Designing a helical minibinder against ribonuclease 3

The site on ribonuclease 3 from Pseudomonadota poses a mixed chemical problem. Its largely helical surface sets aromatic and aliphatic side chains beside acidic ones, so a binder must cover greasy patches without leaving polar groups stranded away from water.

The target sequence is: MTAKLERLQRALGYTFKEPALLTLALTHRSFGGRNNERLEFLGDSVLNFIIADYLFGRFEEAREGQLSRLRARMVKGVTLAEIAREFDLGEYLRLGSGEMKSGGFRRESILADALESIIGAIYLDAGFEVCADRVLNWFEARLQKLNLKDTQKDSKTRLQEYLQARQLNLPRYEVISVQGEAHAQTFHVRCEIDGLSDATEGTGSSRRVAEQKAAKQALLALGVDQ

The starting binder, 82 residues long, is: RFLRYMRRLYRRLSRRDRRAFRAALRAAYEAARGRGASFRAFYRAMRRYVRHYARRSRAAQLLFLFLFGLNAEELRELARAI

Computed backbone of the complex, before any changes:
Amino acid sequence: MTAKLERLQRALGYTFKEPALLTLALTHRSFGGRNNERLEFLGDSVLNFIIADYLFGRFEEAREGQLSRLRARMVKGVTLAEIAREFDLGEYLRLGSGEMKSGGFRRESILADALESIIGAIYLDAGFEVCADRVLNWFEARLQKLNLKDTQKDSKTRLQEYLQARQLNLPRYEVISVQGEAHAQTFHVRCEIDGLSDATEGTGSSRRVAEQKAAKQALLALGVDQ
Amino acid sequence: RFLRYMRRLYRRLSRRDRRAFRAALRAAYEAARGRGASFRAFYRAMRRYVRHYARRSRAAQLLFLFLFGLNAEELRELARAI
């Protein structure tokens, strides 16, 4: 194990029992026939399951579509490359000469694939539990920032569903003023609902936009959106 | 390519575990197409199997984990291969 790879292992928080697995995970297909493609395939599956398991545990009342969108955000190539760059993963990649000359060590897809390959490698080296612990640690800051509003339905629909689930009256929307010229009107709308003593308000370039903003304020006041 | 590896893992399962895998595959396919009781049901079944095999058979655990990485077309191809 080189001193360089020992630095990477310290950054990852995992020391490989089989160092060849880490070397393989860092080996892009441009380097040779023995490369990280199979580890990347495994790591993709393992990562998706680990993130799904976390989200279902944290967001027990979330609908399937919301969880699917949050999971997709967490495991997309941009996110993986960001994490890979936090580890300076490009420094450790084994690339073919052509790929190296073209700046492959900075390329989002190569970095993302390498991170997934490392996940697959940890799974093979230490098993599921250790792998899950490491992955959740790497994602911790991003996972802590998640909330269900990131999966957006429009605010009027969300408010209606919230009230209907509680068998309360539908929201009541009222235009209180319209200002400006015909091409540049500003609508001012009020939203009244059961469960809030004060109506909420919104403004926008159309009645519909203003209503969405008033509904958003109602969701915030109810503690739904935070 | 990876379908051949998955088929080899499948053939190493017991008759009972093959039936369980086929059921999970059907659930994954339905979830990938947005149908039925879909992803939540698929996830719960898979969580059970992944945890069950954690100390018993890495080959079996691996096979069930692969379902999370496949799209609807890949799932259909796998079903035809097994």

All structures and outcomes here are computed, and none has been confirmed by experiment. Each variant makes one replacement in the working design, the best binder so far, and is compared with it.

Where does changing the binder's phenylalanine 2 to valine leave predicted binding? Level with the working design, which stays unchanged. In the first helix, Phe2 lies against the target's Arg38 and Phe41, while the smaller valine reaches only Phe41. The ring's extra reach seems dispensable.

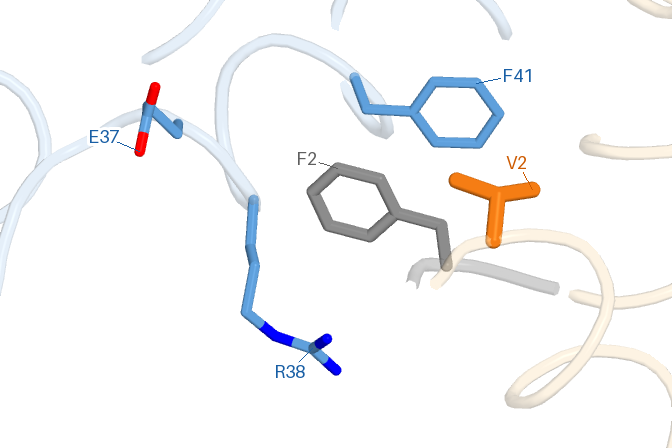
Phenylalanine 2 to valine beside the target's Glu37, Arg38 and Phe41, with the old side chain gray, the new one orange and target residues blue. The close-ups each come from a single predicted structure, whose polar contacts are dashed; some don't hold up in repeat predictions, and the text doesn't count them.

Would passing over serine 38 to threonine in the binder mean missing a gain? No, predicted binding is about the same, and serine stays. Either residue, in the third helix, only grazes the target's Glu64, so the added methyl group has little to work with.

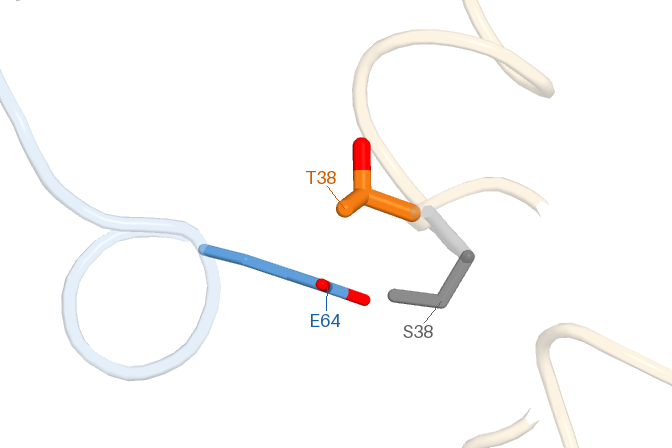
Serine 38 to threonine near the target's Glu64.

Does changing the binder's phenylalanine 39 to arginine do anything to binding? Not really: the prediction is neutral, and phenylalanine stays. This third-helix residue rests against the target's Phe56, Glu64 and Arg71 and makes a backbone hydrogen bond with Glu64. Arginine merely brushes Glu64 and Ser68. The contacts do not explain why that loss is tolerated.

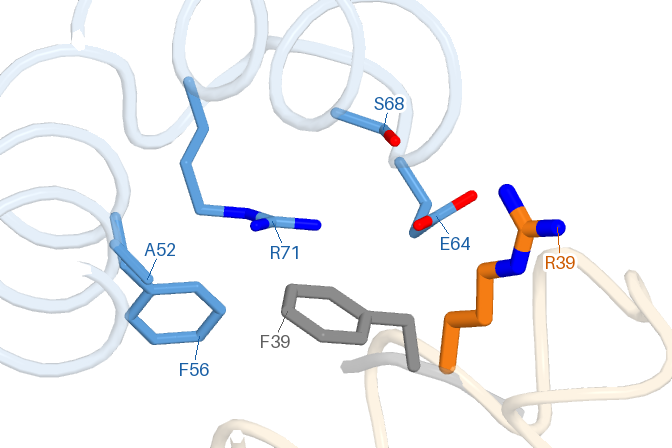
Phenylalanine 39 to arginine among the target's Phe56, Glu64, Ser68 and Arg71.

What happens to binding when the binder's tyrosine 43 becomes methionine? It is predicted to go up, and Met43 enters the working design. From the third helix, tyrosine contacts the target's Phe49, Ala52, Asp53 and Phe56, hydrogen bonding to Asp53. Methionine gives up that bond and Phe49, but the binder's Met46 now meets Phe49 as other neighbors shift partners. A flexible, nonpolar chain may let the helix settle more comfortably.

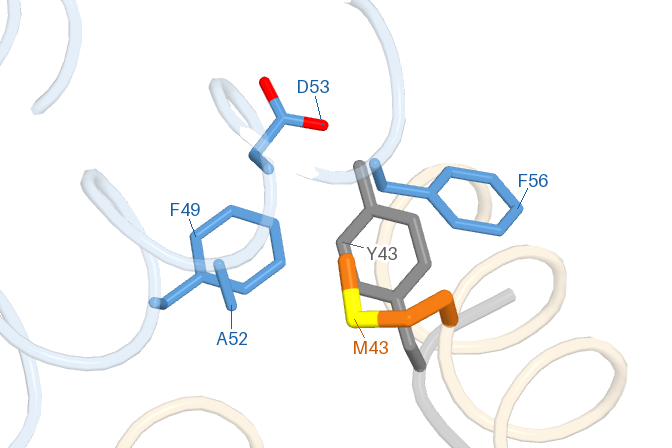
Tyrosine 43 to methionine with the target's Phe49, Ala52, Asp53 and Phe56.

What happens to affinity when tyrosine 5 to phenylalanine is introduced into the binder? Computed affinity holds steady, and tyrosine stays. In the first helix, Tyr5 has only a glancing contact with the target's Arg38, and phenylalanine has no lasting partner. The hydroxyl apparently contributes little.

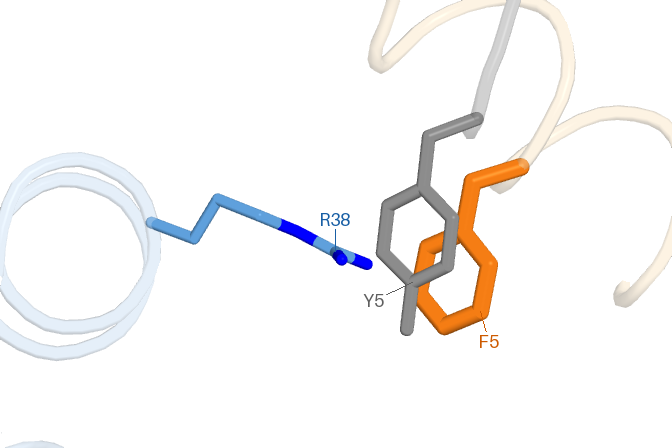
Tyrosine 5 to phenylalanine near the target's Arg38.

If the binder's leucine 65 becomes isoleucine, does it hold the target any differently? Yes, it is predicted to hold better, and Ile65 is carried forward. In the fourth helix, leucine touches the target's Phe49, Tyr123 and Phe128. Isoleucine keeps Phe128 and trades the others for Ser45 and Val46, while the binder's Phe66 gains Ser45 and its Phe68 gains Arg71. The two side chains are isomers, so the advantage probably comes from shape.

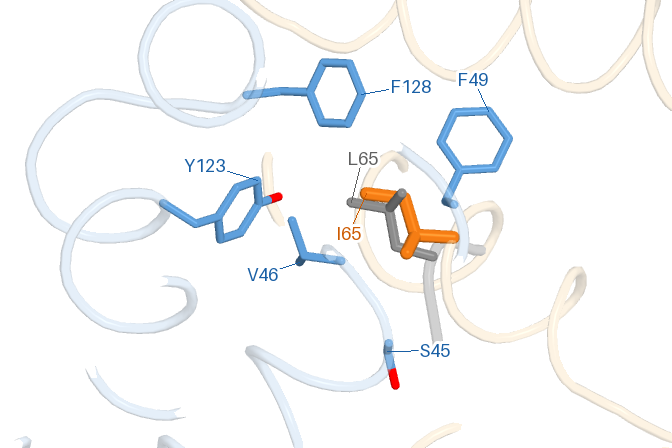
Leucine 65 to isoleucine among the target's Ser45, Val46, Phe49, Tyr123 and Phe128.

Where does the binder's isoleucine 65 to valine variant stand? Far behind the working design in predicted binding, so isoleucine stays. Valine still meets the target's Ser45 and Val46 but, one carbon shorter, misses Phe128. Together with leucine, this suggests that the pocket rewards both branching near the backbone and enough length to span it.

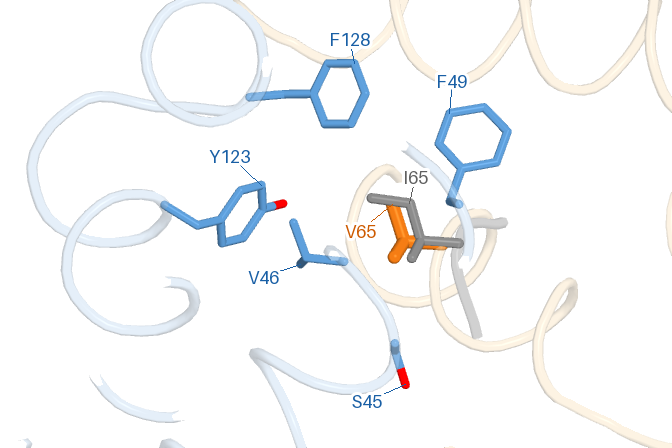
Isoleucine 65 to valine with the target's Ser45, Val46 and Phe128.

Would skipping arginine 58 to phenylalanine in the binder mean overlooking an improvement? No, predicted binding declines sharply, and arginine stays. From the fourth helix, Arg58 lies along the target's Tyr123 and Leu124 and hydrogen bonds to the Leu124 backbone. The variant cannot be placed reliably on the target, so its contacts are unknown. A plausible cause is that a phenyl ring cannot donate that bond.

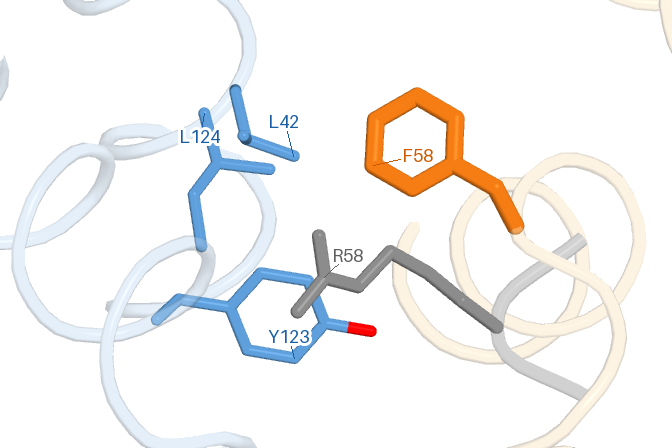
Arginine 58 to phenylalanine beside the target's Leu42, Tyr123 and Leu124.

Does the binder's arginine 47 to leucine replacement affect binding at all? Yes, it weakens it in the model and is not kept. Arg47, in the third helix, forms a salt bridge with the target's Asp53 and a hydrogen bond to its backbone. Leucine presses against Phe49 and Asp53 but can make neither bond, and nonpolar contact seems a poor substitute beside a carboxylate.

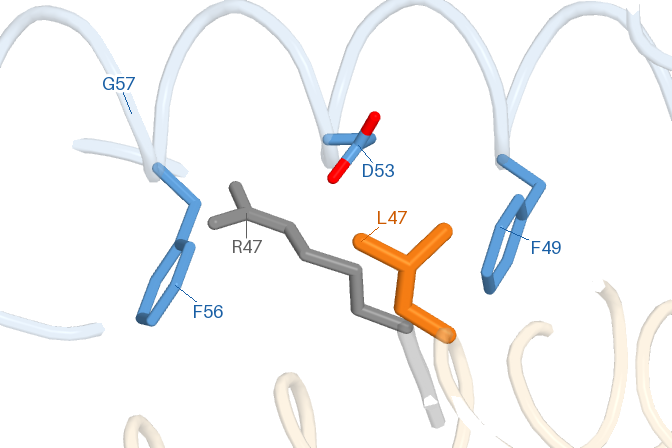
Arginine 47 to leucine near the target's Phe49, Asp53 and Phe56.

What becomes of binding in the binder's arginine 58 to lysine variant? It is expected to go down, so arginine remains. Lysine preserves the charge, the contact with the target's Tyr123 and the hydrogen bond to the Leu124 backbone, but no longer nestles against Leu124. A charged donor is apparently not enough, and arginine's broad, flat tip may supply the missing fit.

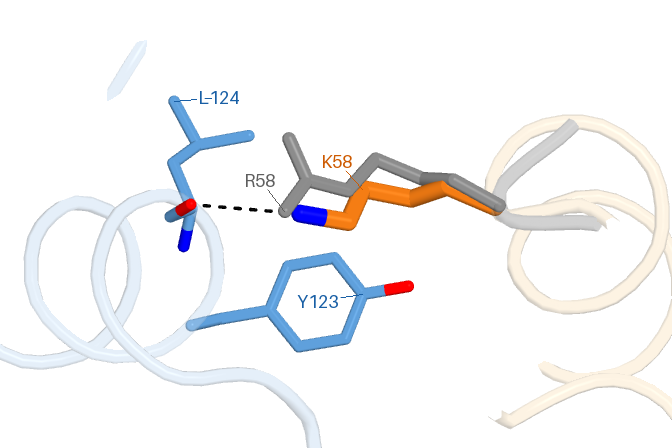
Arginine 58 to lysine beside the target's Tyr123 and Leu124.

How does affinity respond to phenylalanine 39 to tyrosine in the binder? Predicted affinity is about unchanged, and phenylalanine stays. The ring in the working design now rests on the target's Glu64 and Leu67, and tyrosine does the same without finding a bond for its hydroxyl. As with arginine, the position appears tolerant.

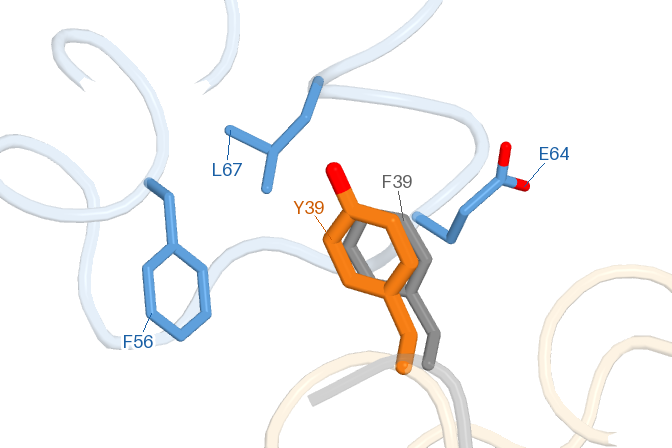
Phenylalanine 39 to tyrosine near the target's Phe56, Glu64 and Leu67.

With arginine 40 changed to leucine, does the binder grip any differently? Yes, its modelled hold loosens, and the replacement is set aside. Both side chains reach from the third helix to the target's Phe56, but only arginine hydrogen bonds to the loop backbone at Glu60 and Ala62. Losing those bonds, along with the backbone bond from the binder's Arg47 to the target's Asp53, may account for the decline.

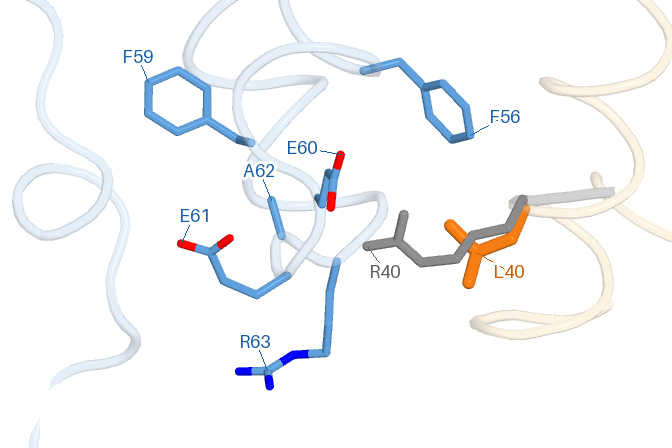
Arginine 40 to leucine beside the target's Phe56, Glu60 and Ala62.

How does the binder's methionine 46 to phenylalanine variant compare with the working design? It is predicted to fall far behind, so methionine stays. Both residues contact the target's Phe49 from the third helix, though the binder's Arg47 loses its backbone bond to the target's Asp53. The contacts hardly explain so large a drop; perhaps a rigid ring crowds a space that methionine can bend into.

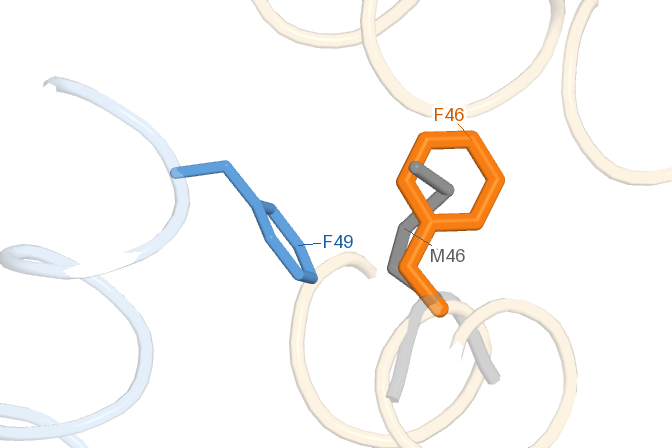
Methionine 46 to phenylalanine against the target's Phe49.

Would leaving out methionine 43 to arginine mean missing a better binder? No, computed binding drops steeply, and Met43 remains. Methionine now covers the target's Ala52 and Phe56, whereas arginine only skims Ala52 and forms no salt bridge with nearby Asp53. Across tyrosine, methionine and arginine, this spot seems to prefer an uncharged, pliable side chain.

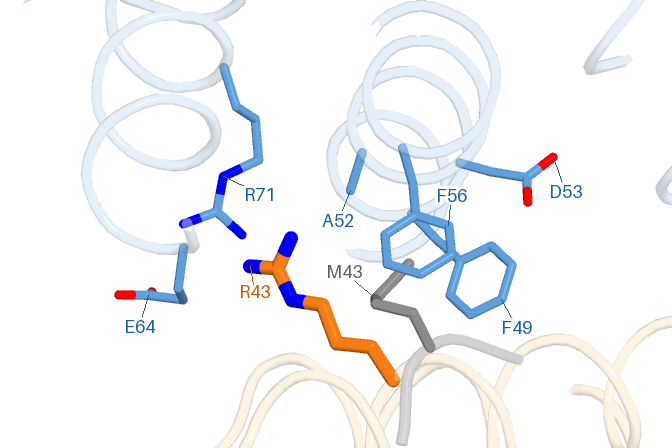
Methionine 43 to arginine among the target's Ala52, Asp53 and Phe56.

Does the binder's phenylalanine 68 to arginine replacement make any difference? Yes, it greatly weakens predicted binding and is not adopted. Phe68 extends from the fourth helix to the target's Asn48, Phe49, Ala52 and Arg71. No dependable bound arrangement emerges for arginine. It probably disrupts a largely nonpolar fit while bringing positive charge near the target's Arg71.

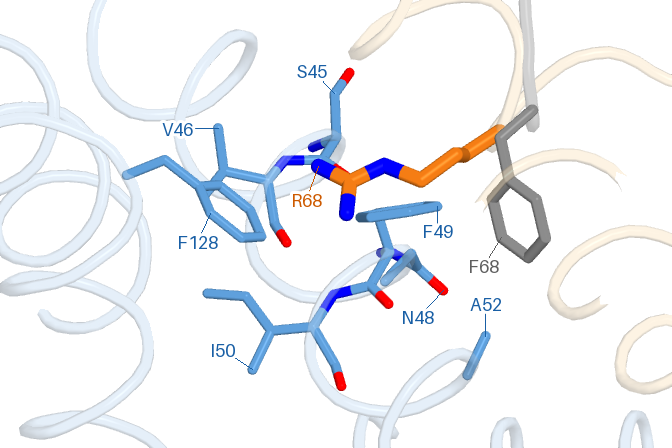
Phenylalanine 68 to arginine, overlaid on the working design's pose, near the target's Asn48, Phe49 and Ala52.

What happens to binding when the binder's glycine 69 becomes asparagine? It is predicted to rise, and Asn69 joins the working design. Glycine, at the end of the fourth helix, makes no persistent contact. Asparagine sits against the target's Ser45 and hydrogen bonds to its backbone, which seems to outweigh the binder's Phe68 losing touch with the target's Arg71.

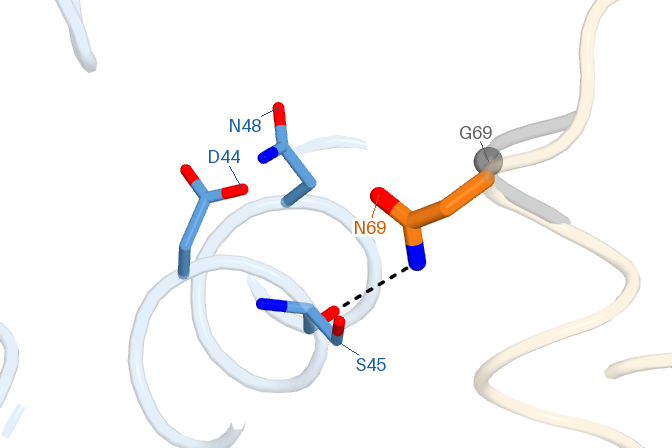
Glycine 69 to asparagine beside the target's Asp44, Ser45 and Asn48.

What does alanine 27 to arginine in the binder do to affinity? Modelled affinity holds steady, and alanine stays. Neither residue makes a sustained contact with the target from this second-helix position, so the added charge presumably has nothing to engage.

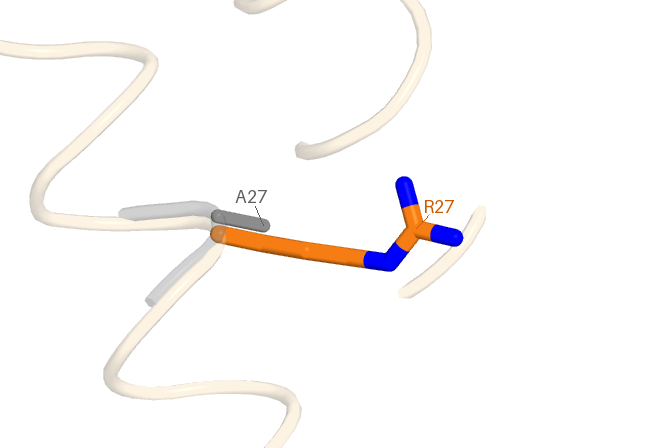
Alanine 27 to arginine, with no target residue close enough to draw.

The best design overall carries tyrosine 43 to methionine, leucine 65 to isoleucine and glycine 69 to asparagine. It is predicted to bind far better than the starting design, with a confidently modelled interface.

Its sequence is: RFLRYMRRLYRRLSRRDRRAFRAALRAAYEAARGRGASFRAFMRAMRRYVRHYARRSRAAQLLFIFLFNLNAEELRELARAI

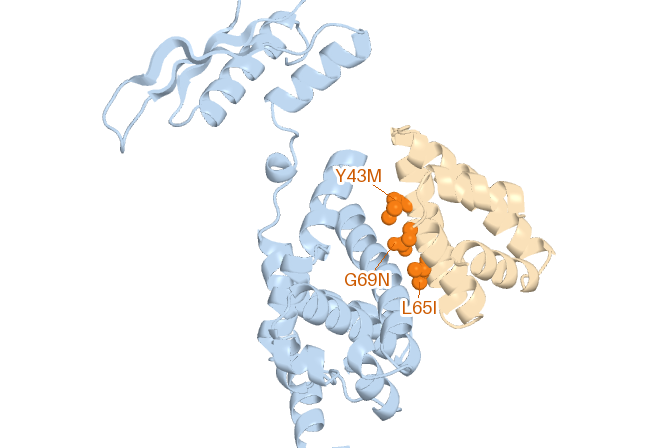
The whole final complex, with the target pale blue, the binder pale orange and side chains that differ from the start as orange spheres.

The predictions favor an interface carried by the binder's third and fourth helices, with closely fitted nonpolar side chains. They prefer flexible methionines at binder positions 43 and 46, covering the target's Ala52, Phe56 and Phe49. They also prefer isoleucine at binder position 65, spanning the target's Ser45, Val46 and Phe128, and phenylalanine at binder position 68, against the target's Asn48, Phe49 and Ala52.

Around this core, they favor polar groups with specific partners: the binder's Arg47 for the target's Asp53, its Arg58 for the target's Tyr123 and Leu124, and its Asn69 for the backbone of the target's Ser45. The binder's Arg40 also beats leucine, although its loop hydrogen bonds are absent from the final model. Binder positions 2, 5, 27, 38 and 39 are indifferent to the replacements tried.

In the binder, the predictions argue against arginine at 43 or 68, an aromatic ring at 46, a shorter side chain at 65, and nonpolar replacements at 40, 47 or 58. At 58, even lysine is expected to fall short.